# Designing a nanobody against archaeal Rpo5

Rpo5 is a small subunit of the archaeal DNA-directed RNA polymerase. The site considered here spans a helical region, neighbouring loops and the edge of a β-sheet, and mixes charged with hydrophobic side chains. The binder was a 120-residue nanobody, numbered sequentially rather than by an antibody scheme. All structures and outcomes are computer predictions of binding, not measurements.

Target sequence: MFTKTKSQLEKPKMSIKKHNLVPKHTLLTDKQKEKLLADLHVTIKELPKIRLSDSAIQPLEAKSNDIIKISRESRSAGNSVYYRIVIE

Starting nanobody: QVQLQESGGGLVQAGGSLRLSCAASGSISGINIMGWYRQAPGKQRELLASIYRGGGPYYADSVKDRFTISRDNAKNTVYLQINSLKPEDTAVYYCNSRKRRSIASYDEYWGQGTQVTVSS

Backbone model:
């Protein structure tokens, strides 16, 4: 259960939001996959891999060679984003 | 870290134009892509246009020929010229930037958004 009881704390003890510790997994469309590879200047062989059986992606109903976007909100008000290619 | 500030939104009649600006500040060394997204109520955020260092722009098919992205590297600012506006272009427009971390990862930063409202 989150509370915002720490808004009055000293700077060194600012509370950290916990709701973004679990990375979000999403499936790219074919067009998003194409743009990603061009933006990163990489081939699919250069991407880290994730197995089709991984529980984090099973709800997505991914297929071999799909690309999974994995993101986590960071404390600096940005997101850490990385990609993996699905393998059997 | 990176801060993004959008400006230039507002209320405009159908057929009109706006120029959106996004100024980047903070730890901006290493930003390699900046882009514009929008999100209308009840819809998912969609990529409209992006531009990377030394490369040409990308446009989504839905806005090709009406929107133009450009970049002023000296000011670390990107612009989106949005022409021939229609009521369906009404949305919050967000600036996005990416700093590459590794071959398959980056840090991504968002602005707070600027509202564009197109009246019929």
């Amino acid at each position: 259960m989150f509370t915002k009881t720490k808004s009055q704390l000293e700077k060194p003890k600012m509370s950290i939001k916990k709701h973004n510790l679990v990375p979000k997994h999403t499936l790219l469309t074919d067009k998003q996959k194409e743009k990603l590879l061009a933006d990163l200047h990489v081939t699919i062989k250069e991407l880290p891999k994730i197995r089709l059986s991984d529980s984090a992606i099973q709800p997505l109903e991914a297929k071999s060679n799909d690309i999974i976007k994995i993101s986590r909100e960071s404390r600096s008000a940005g997101n850490s984003v990385y990609y993996r290619i699905v393998i059997e | 870290q990176v801060q993004l500030q959008e400006s230039g939104g507002g209320l405009v009649q159908a057929g009109g134009s706006l120029r959106l600006s996004c100024a980047a500040s903070g730890s901006i060394s290493g930003i390699n892509i900046m882009g514009w997204y929008r999100q209308a109520p009840g819809k998912q955020r969609e990529l409209l246009a992006s531009i990377y260092r030394g490369g040409g722009p990308y446009y989504a098919d839905s806005v090709k020929d009406r929107f133009t992205i450009s970049r002023d590297n000296a000011k670390n600012t990107v612009y989106l010229q949005i022409n021939s506006l229609k009521p369906e272009d009404t949305a919050v427009y967000y600036c996005n930037s990416r700093k590459r971390r590794s071959i398959a990862s980056y840090d991504e930063y968002w602005g707070q958004g600027t509202q564009v409202t197109v009246s019929s």

In the starting model, the nanobody's CDR3 loop ran along a target strand. Binder Ala104, Tyr106 and Glu108 made backbone hydrogen bonds to target Tyr83, Val81 and Asn79, respectively. Nearby, binder Ile103 lay against target Val42 and Glu46. On the helix, target Lys35 met binder Leu47, Ser50 and Tyr58, while target Asp39 met binder Ile33 and Arg98.

Each trial made substitutions in the baseline, the best design up to that point.

## Tyr52Arg + Gly54Asp

The predicted effect of Tyr52Arg + Gly54Asp, both in CDR2, was positive. Tyr52 had only grazed target His41, whereas the long, cationic arginine lay against target Asp39 and formed a salt bridge, replacing the one from binder Arg98. Asp54 added a hydrogen bond to target His41 where glycine had made no stable contact. Either change could have helped, and both entered the baseline.

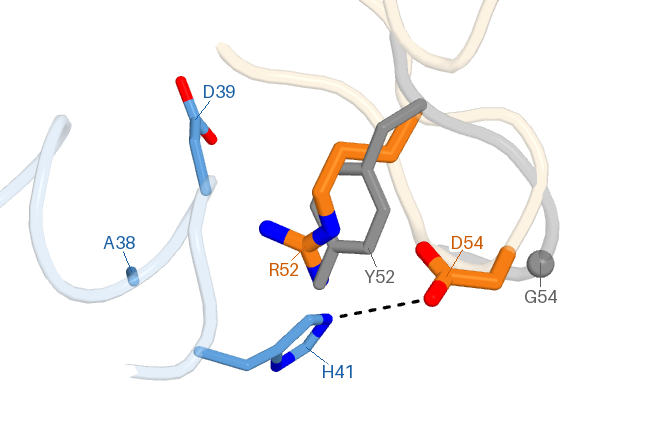
Tyr52Arg + Gly54Asp near target Ala38, Asp39 and His41, with the old binder laid onto the new pose (old side chains gray, new ones orange, target residues blue). Here and below, any dashes link polar atoms that lie close in one sampled model; the text goes by what most predictions agree on, which may be fewer bonds.

## Arg52Thr + Tyr109Trp

Arg52Thr + Tyr109Trp scored below the baseline. Threonine, short and neutral, gave up the salt bridge to target Asp39, and binder Ile33 lost touch with that residue too. In CDR3, Tyr109 had rested on target Ala77; tryptophan covered Gly78 as well and hydrogen-bonded to the Ala77 backbone. The losses at Asp39 probably outweighed this gain.

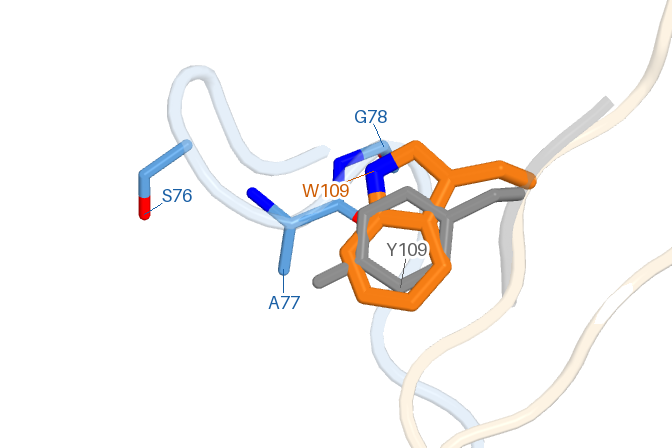
Tyr109Trp beside target Ser76, Ala77 and Gly78.

## Tyr58Gly + Arg100His + Tyr109Asp

With Tyr58Gly + Arg100His + Tyr109Asp, the predicted effect was strongly negative. Glycine removed the CDR2 ring that had lain against target Lys35. Arg100, in CDR3, had both contacted target Leu40 and hydrogen-bonded to its backbone, but the shorter histidine hardly reached it. Asp109 only brushed target Ala77 and Gly78. The nanobody shifted and lost further contacts with target Lys35 and Asp39, so the damage was spread across the interface.

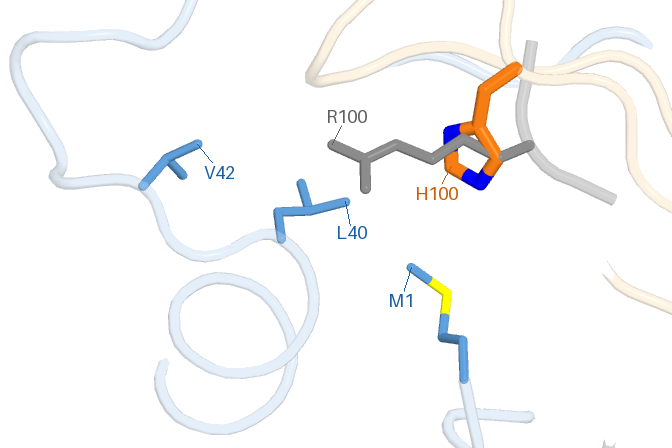
Arg100His with target Met1, Leu40 and Val42.

## Tyr58Asp + Arg100Ile

Tyr58Asp + Arg100Ile scored below the baseline. Asp58 traded tyrosine's packing on target Lys35 for a salt bridge, but also put negative charge close to target Asp39. Isoleucine, which has no side-chain donor, lost the hydrogen bond to target Leu40 and most of the contact. A new salt bridge may bring little when a like charge sits next door.

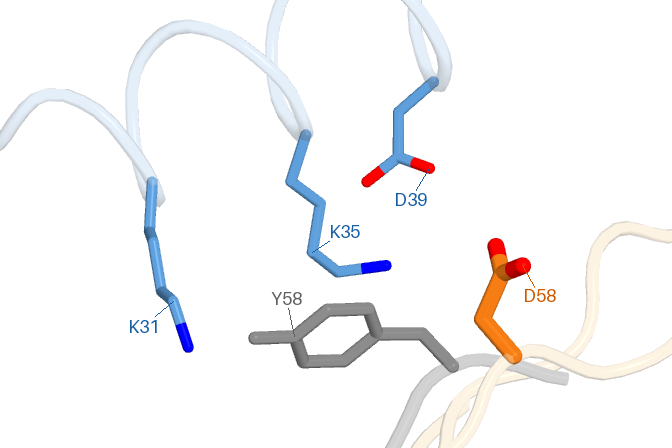
Tyr58Asp among target Lys31, Lys35 and Asp39.

## Arg100Trp + Ala104Leu + Asp107Tyr

Three CDR3 substitutions, Arg100Trp + Ala104Leu + Asp107Tyr, scored far below the baseline and gave no reliable model of the complex. The original residues had hydrogen-bonded to target Leu40, Tyr83 and Ser80, respectively, and Ala104 had also fitted against target Pro48. Three bulky replacements may have crowded the loop, although no new contacts could be assessed.

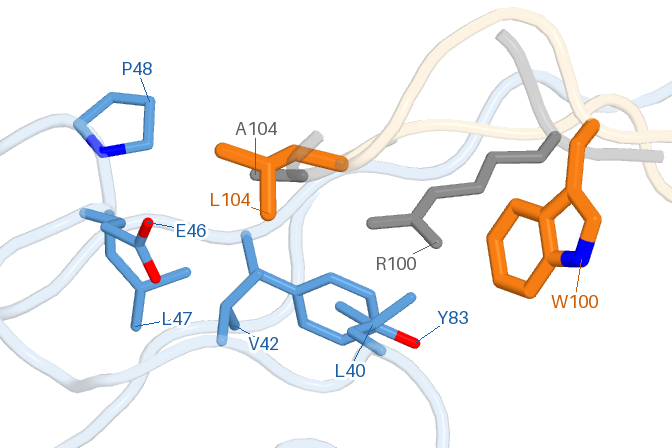
Ala104Leu + Arg100Trp with target Leu40, Val42, Glu46, Leu47, Pro48 and Tyr83.

## Asp54Ser + Ala104Gln + Tyr109Asn

For Asp54Ser + Ala104Gln + Tyr109Asn, the predicted effect was strongly negative, and the nanobody's placement was uncertain. The substitutions altered the partners of target His41, Pro48 and Ala77. Like the previous trial, this one enlarged Ala104, suggesting limited room there without proving it.

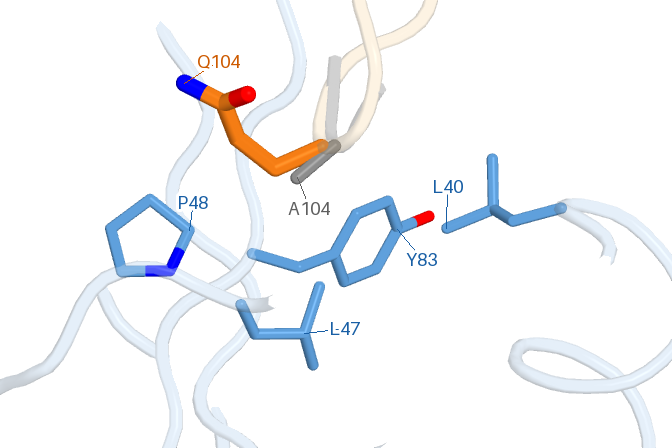
Ala104Gln near target Leu40, Leu47, Pro48 and Tyr83.

## Ser50Gly + Arg98Leu + Ser105Asp

Ser50Gly + Arg98Leu + Ser105Asp scored far below the baseline, with no dependable binding geometry. Glycine removed the CDR2 hydroxyl that had bonded to target Lys35. In CDR3, Arg98 had been sitting near the like charges of target Lys35 and Lys69, and Ser105 had touched target Tyr82. The trial could not separate the three effects.

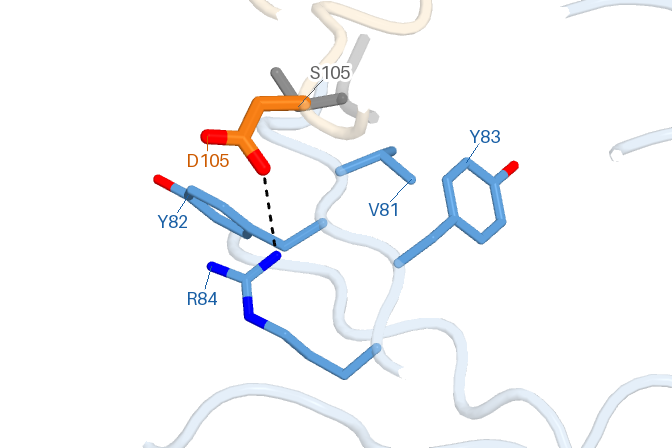
Ser105Asp alongside target Val81, Tyr82, Tyr83 and Arg84.

## Ser105Asp + Tyr106Phe + Asp107Glu

Ser105Asp + Tyr106Phe + Asp107Glu scored above the baseline. Asp105 kept the contact with target Tyr82 and added a salt bridge to target Arg84. Phe106 gave up tyrosine's hydrogen bond to target Tyr83 and its packing on Val81, but lay against Leu40 and Tyr83 and kept the backbone bond to Val81. Glu107 preserved the hydrogen bond to target Ser80.

The pose shifted, bringing binder Ile103 onto target Pro48 and binder Ala104 against target Tyr83. Better charge pairing and hydrophobic packing plausibly both contributed, and all three substitutions were carried forward. Asp105 had also been in the previous trial, a reminder that a group's result is no verdict on each member.

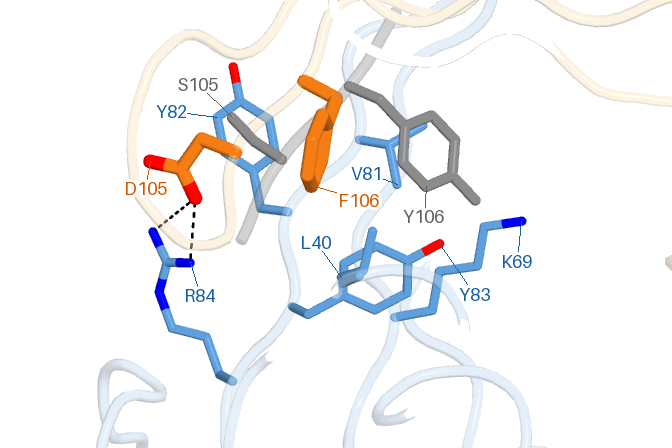
Tyr106Phe + Ser105Asp with target Leu40, Lys69, Val81, Tyr82, Tyr83 and Arg84.

## Phe106Ile + Tyr109Phe

Phe106Ile + Tyr109Phe had a strongly negative predicted effect and left the docking unresolved. Branched isoleucine may have been a poor stand-in for the flat ring against target Leu40 and Tyr83. However, position 109, which had rested on target Gly78, lost its hydroxyl at the same time.

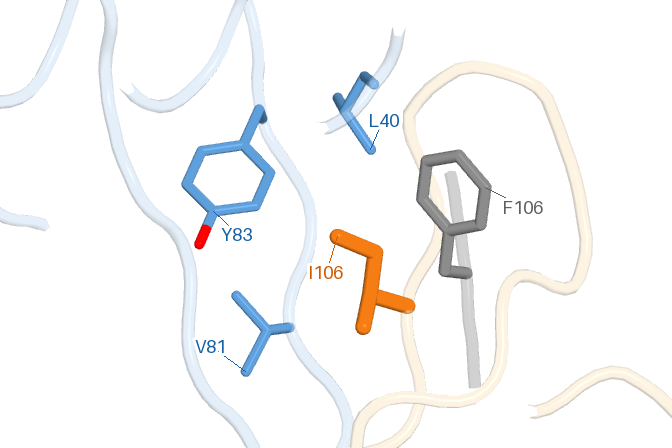
Phe106Ile near target Leu40, Val81 and Tyr83.

## Gly56Leu + Glu108Ala

Gly56Leu + Glu108Ala scored far below the baseline, and no trustworthy pose emerged. Glu108 had lain against target Val81 and bonded to Asn79 through its backbone. Alanine could still make that bond but offers less packing surface. Gly56 had no stable target contact, though replacing a glycine may have strained CDR2.

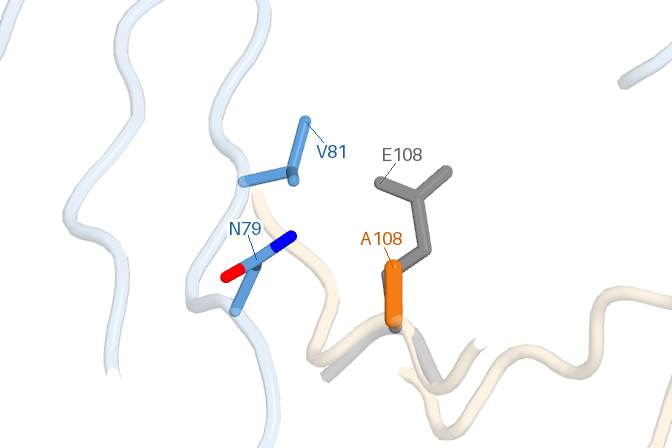
Glu108Ala by target Asn79 and Val81, with the variant laid onto the earlier design's pose.

## Ala104Gly + Tyr109His

The predicted effect of Ala104Gly + Tyr109His was negative. Histidine kept the contact with target Gly78. Glycine kept the backbone bond to target Tyr83 but lost alanine's packing against Pro48 and Tyr83, while binder Ile103 came away from target Val42 and Pro48. Alanine's single methyl group therefore seemed to help seat this part of the loop.

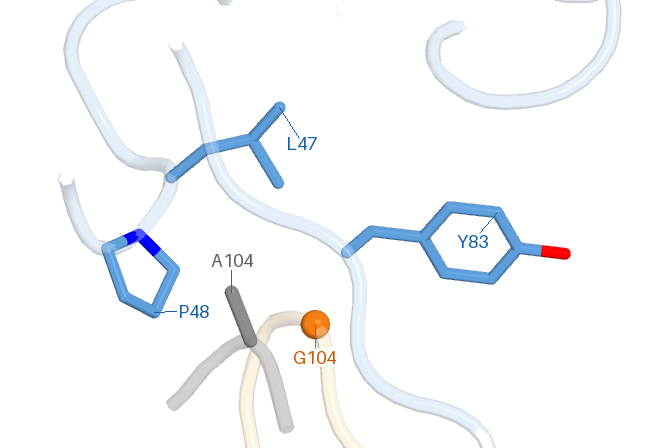
Ala104Gly beside target Leu47, Pro48 and Tyr83.

## Arg52Lys + Ile103Glu + Asp105His

Arg52Lys + Ile103Glu + Asp105His scored far below the baseline. Glu103 lost isoleucine's contacts with target Val42 and Pro48 and placed a carboxylate beside target Glu46, a likely repulsion. His105 hydrogen-bonded to target Ser80 and Tyr82 but gave up the Arg84 salt bridge. Position 52 changed less: in this baseline's pose arginine only skimmed target His41, and lysine's contacts were similarly faint.

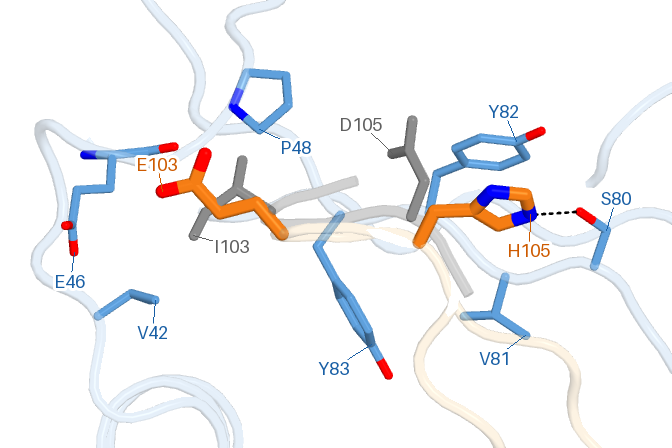
Asp105His + Ile103Glu with target Val42, Glu46, Pro48, Ser80, Val81, Tyr82 and Tyr83.

## Arg98Lys + Asp105Leu + Tyr109Val

From Arg98Lys + Asp105Leu + Tyr109Val came a strongly negative predicted effect, with no credible arrangement of the complex. Arg98 had no lasting contact to lose. Leucine, however, could not replace the charge pairing with target Arg84, and valine removed the ring over target Gly78. Either loss might have mattered.

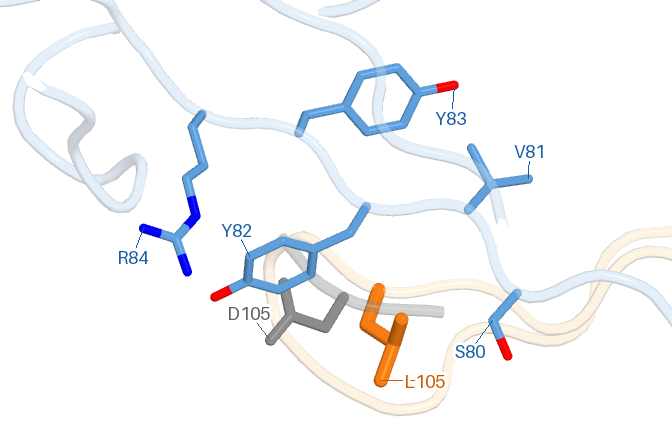
Asp105Leu along the target strand from Ser80 to Arg84.

## Ser50Arg + Arg100Lys

Ser50Arg + Arg100Lys scored far below the baseline. Ser50 had no persistent contact in this baseline, whereas Arg50 formed a salt bridge to target Asp39, and binder Arg52 gained a hydrogen bond to target His41. Lys100 kept arginine's charge but lost its bond to the target Leu40 backbone. Position 100 may need the reach and hydrogen-bonding geometry of arginine, although a cost from Arg50 could not be excluded.

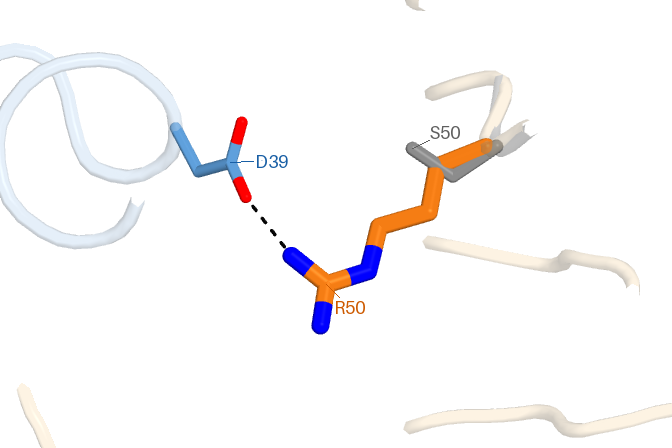
Ser50Arg near target Asp39, with the old binder laid onto the new pose.

## Ala104Leu + Asp105Ile

Ala104Leu + Asp105Ile had a strongly negative predicted effect, and the model could not place the nanobody with confidence. Leucine added bulk where alanine had fitted against target Pro48 and Tyr83, while isoleucine removed the charge facing target Arg84. Crowding and a lost salt bridge were both plausible causes.

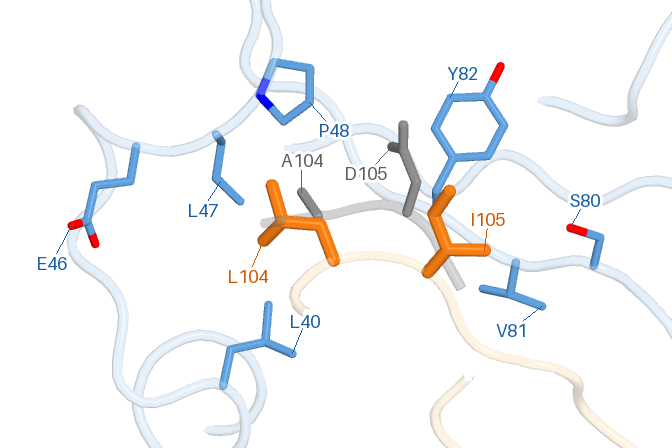
Ala104Leu + Asp105Ile with target Leu40, Glu46, Leu47, Pro48, Ser80, Val81 and Tyr82.

## Ile28Thr + Arg98Leu + Arg101Leu

Ile28Thr + Arg98Leu + Arg101Leu scored above the baseline, and all three were kept. Neither position 28, in CDR1, nor the two CDR3 positions touched the target consistently before or after, so direct contacts did not explain the gain. Removing two positive charges may have eased repulsion from the target's lysines or changed the loop's preferred shape.

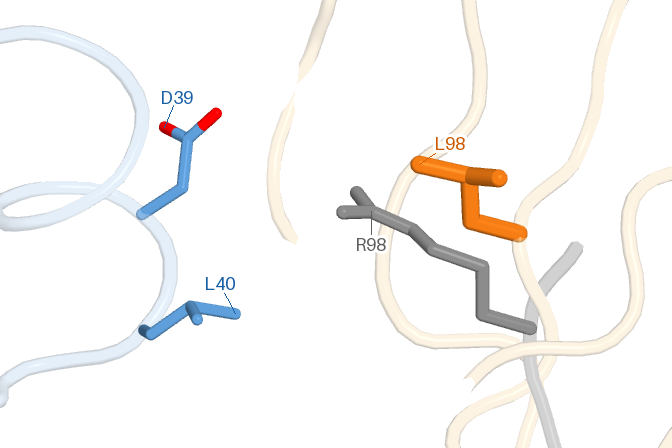
Arg98Leu near target Asp39 and Leu40.

## The final design

That variant was the best overall, scoring far above the starting nanobody with a confidently predicted interface. It carried Ile28Thr + Tyr52Arg + Gly54Asp + Arg98Leu + Arg101Leu + Ser105Asp + Tyr106Phe + Asp107Glu.

Final nanobody: QVQLQESGGGLVQAGGSLRLSCAASGSTSGINIMGWYRQAPGKQRELLASIRRDGGPYYADSVKDRFTISRDNAKNTVYLQINSLKPEDTAVYYCNSLKRLSIADFEEYWGQGTQVTVSS

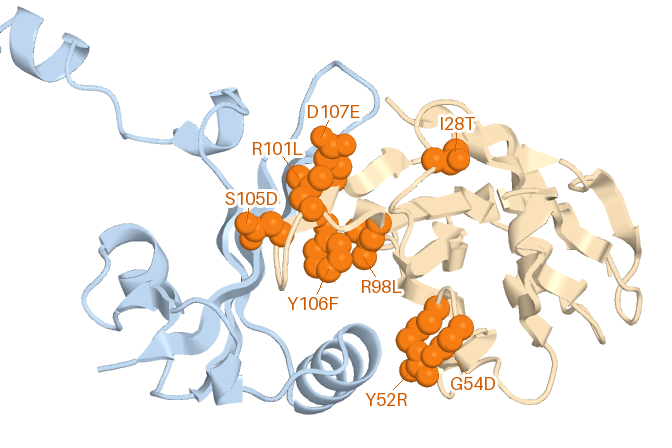
The final complex, with the target pale blue, the binder pale orange and side chains that differ from the start as orange spheres.

## What Rpo5 wants from a binder

The predictions favor a CDR3 whose backbone pairs with target Asn79, Val81 and Tyr83 through positions 108, 106 and 104. Along this loop they favor hydrophobic Ile103 against target Val42 and Pro48, small Ala104 against Pro48 and Tyr83, acidic Asp105 facing Arg84, and aromatic Phe106 against Leu40 and Tyr83. Arg100 supplies a hydrogen bond to the target Leu40 backbone, Glu108 covers target Val81, and Tyr109 rests on target Ala77 and Gly78.

At the helix, the favored design pairs binder Arg52 with target Asp39 and framework Asp61 with target Lys31. Binder Ile33 also lies against Asp39, while Leu47, Ser50 and Tyr58 surround target Lys35.

The predictions disfavor acids at binder positions 58 and 103, near target Asp39 and Glu46. They also argue against enlarging or shrinking Ala104, removing the charge of Asp105, or replacing Arg100, even with lysine. Because every trial combined substitutions, these preferences are inferences from recurring patterns and modelled contacts.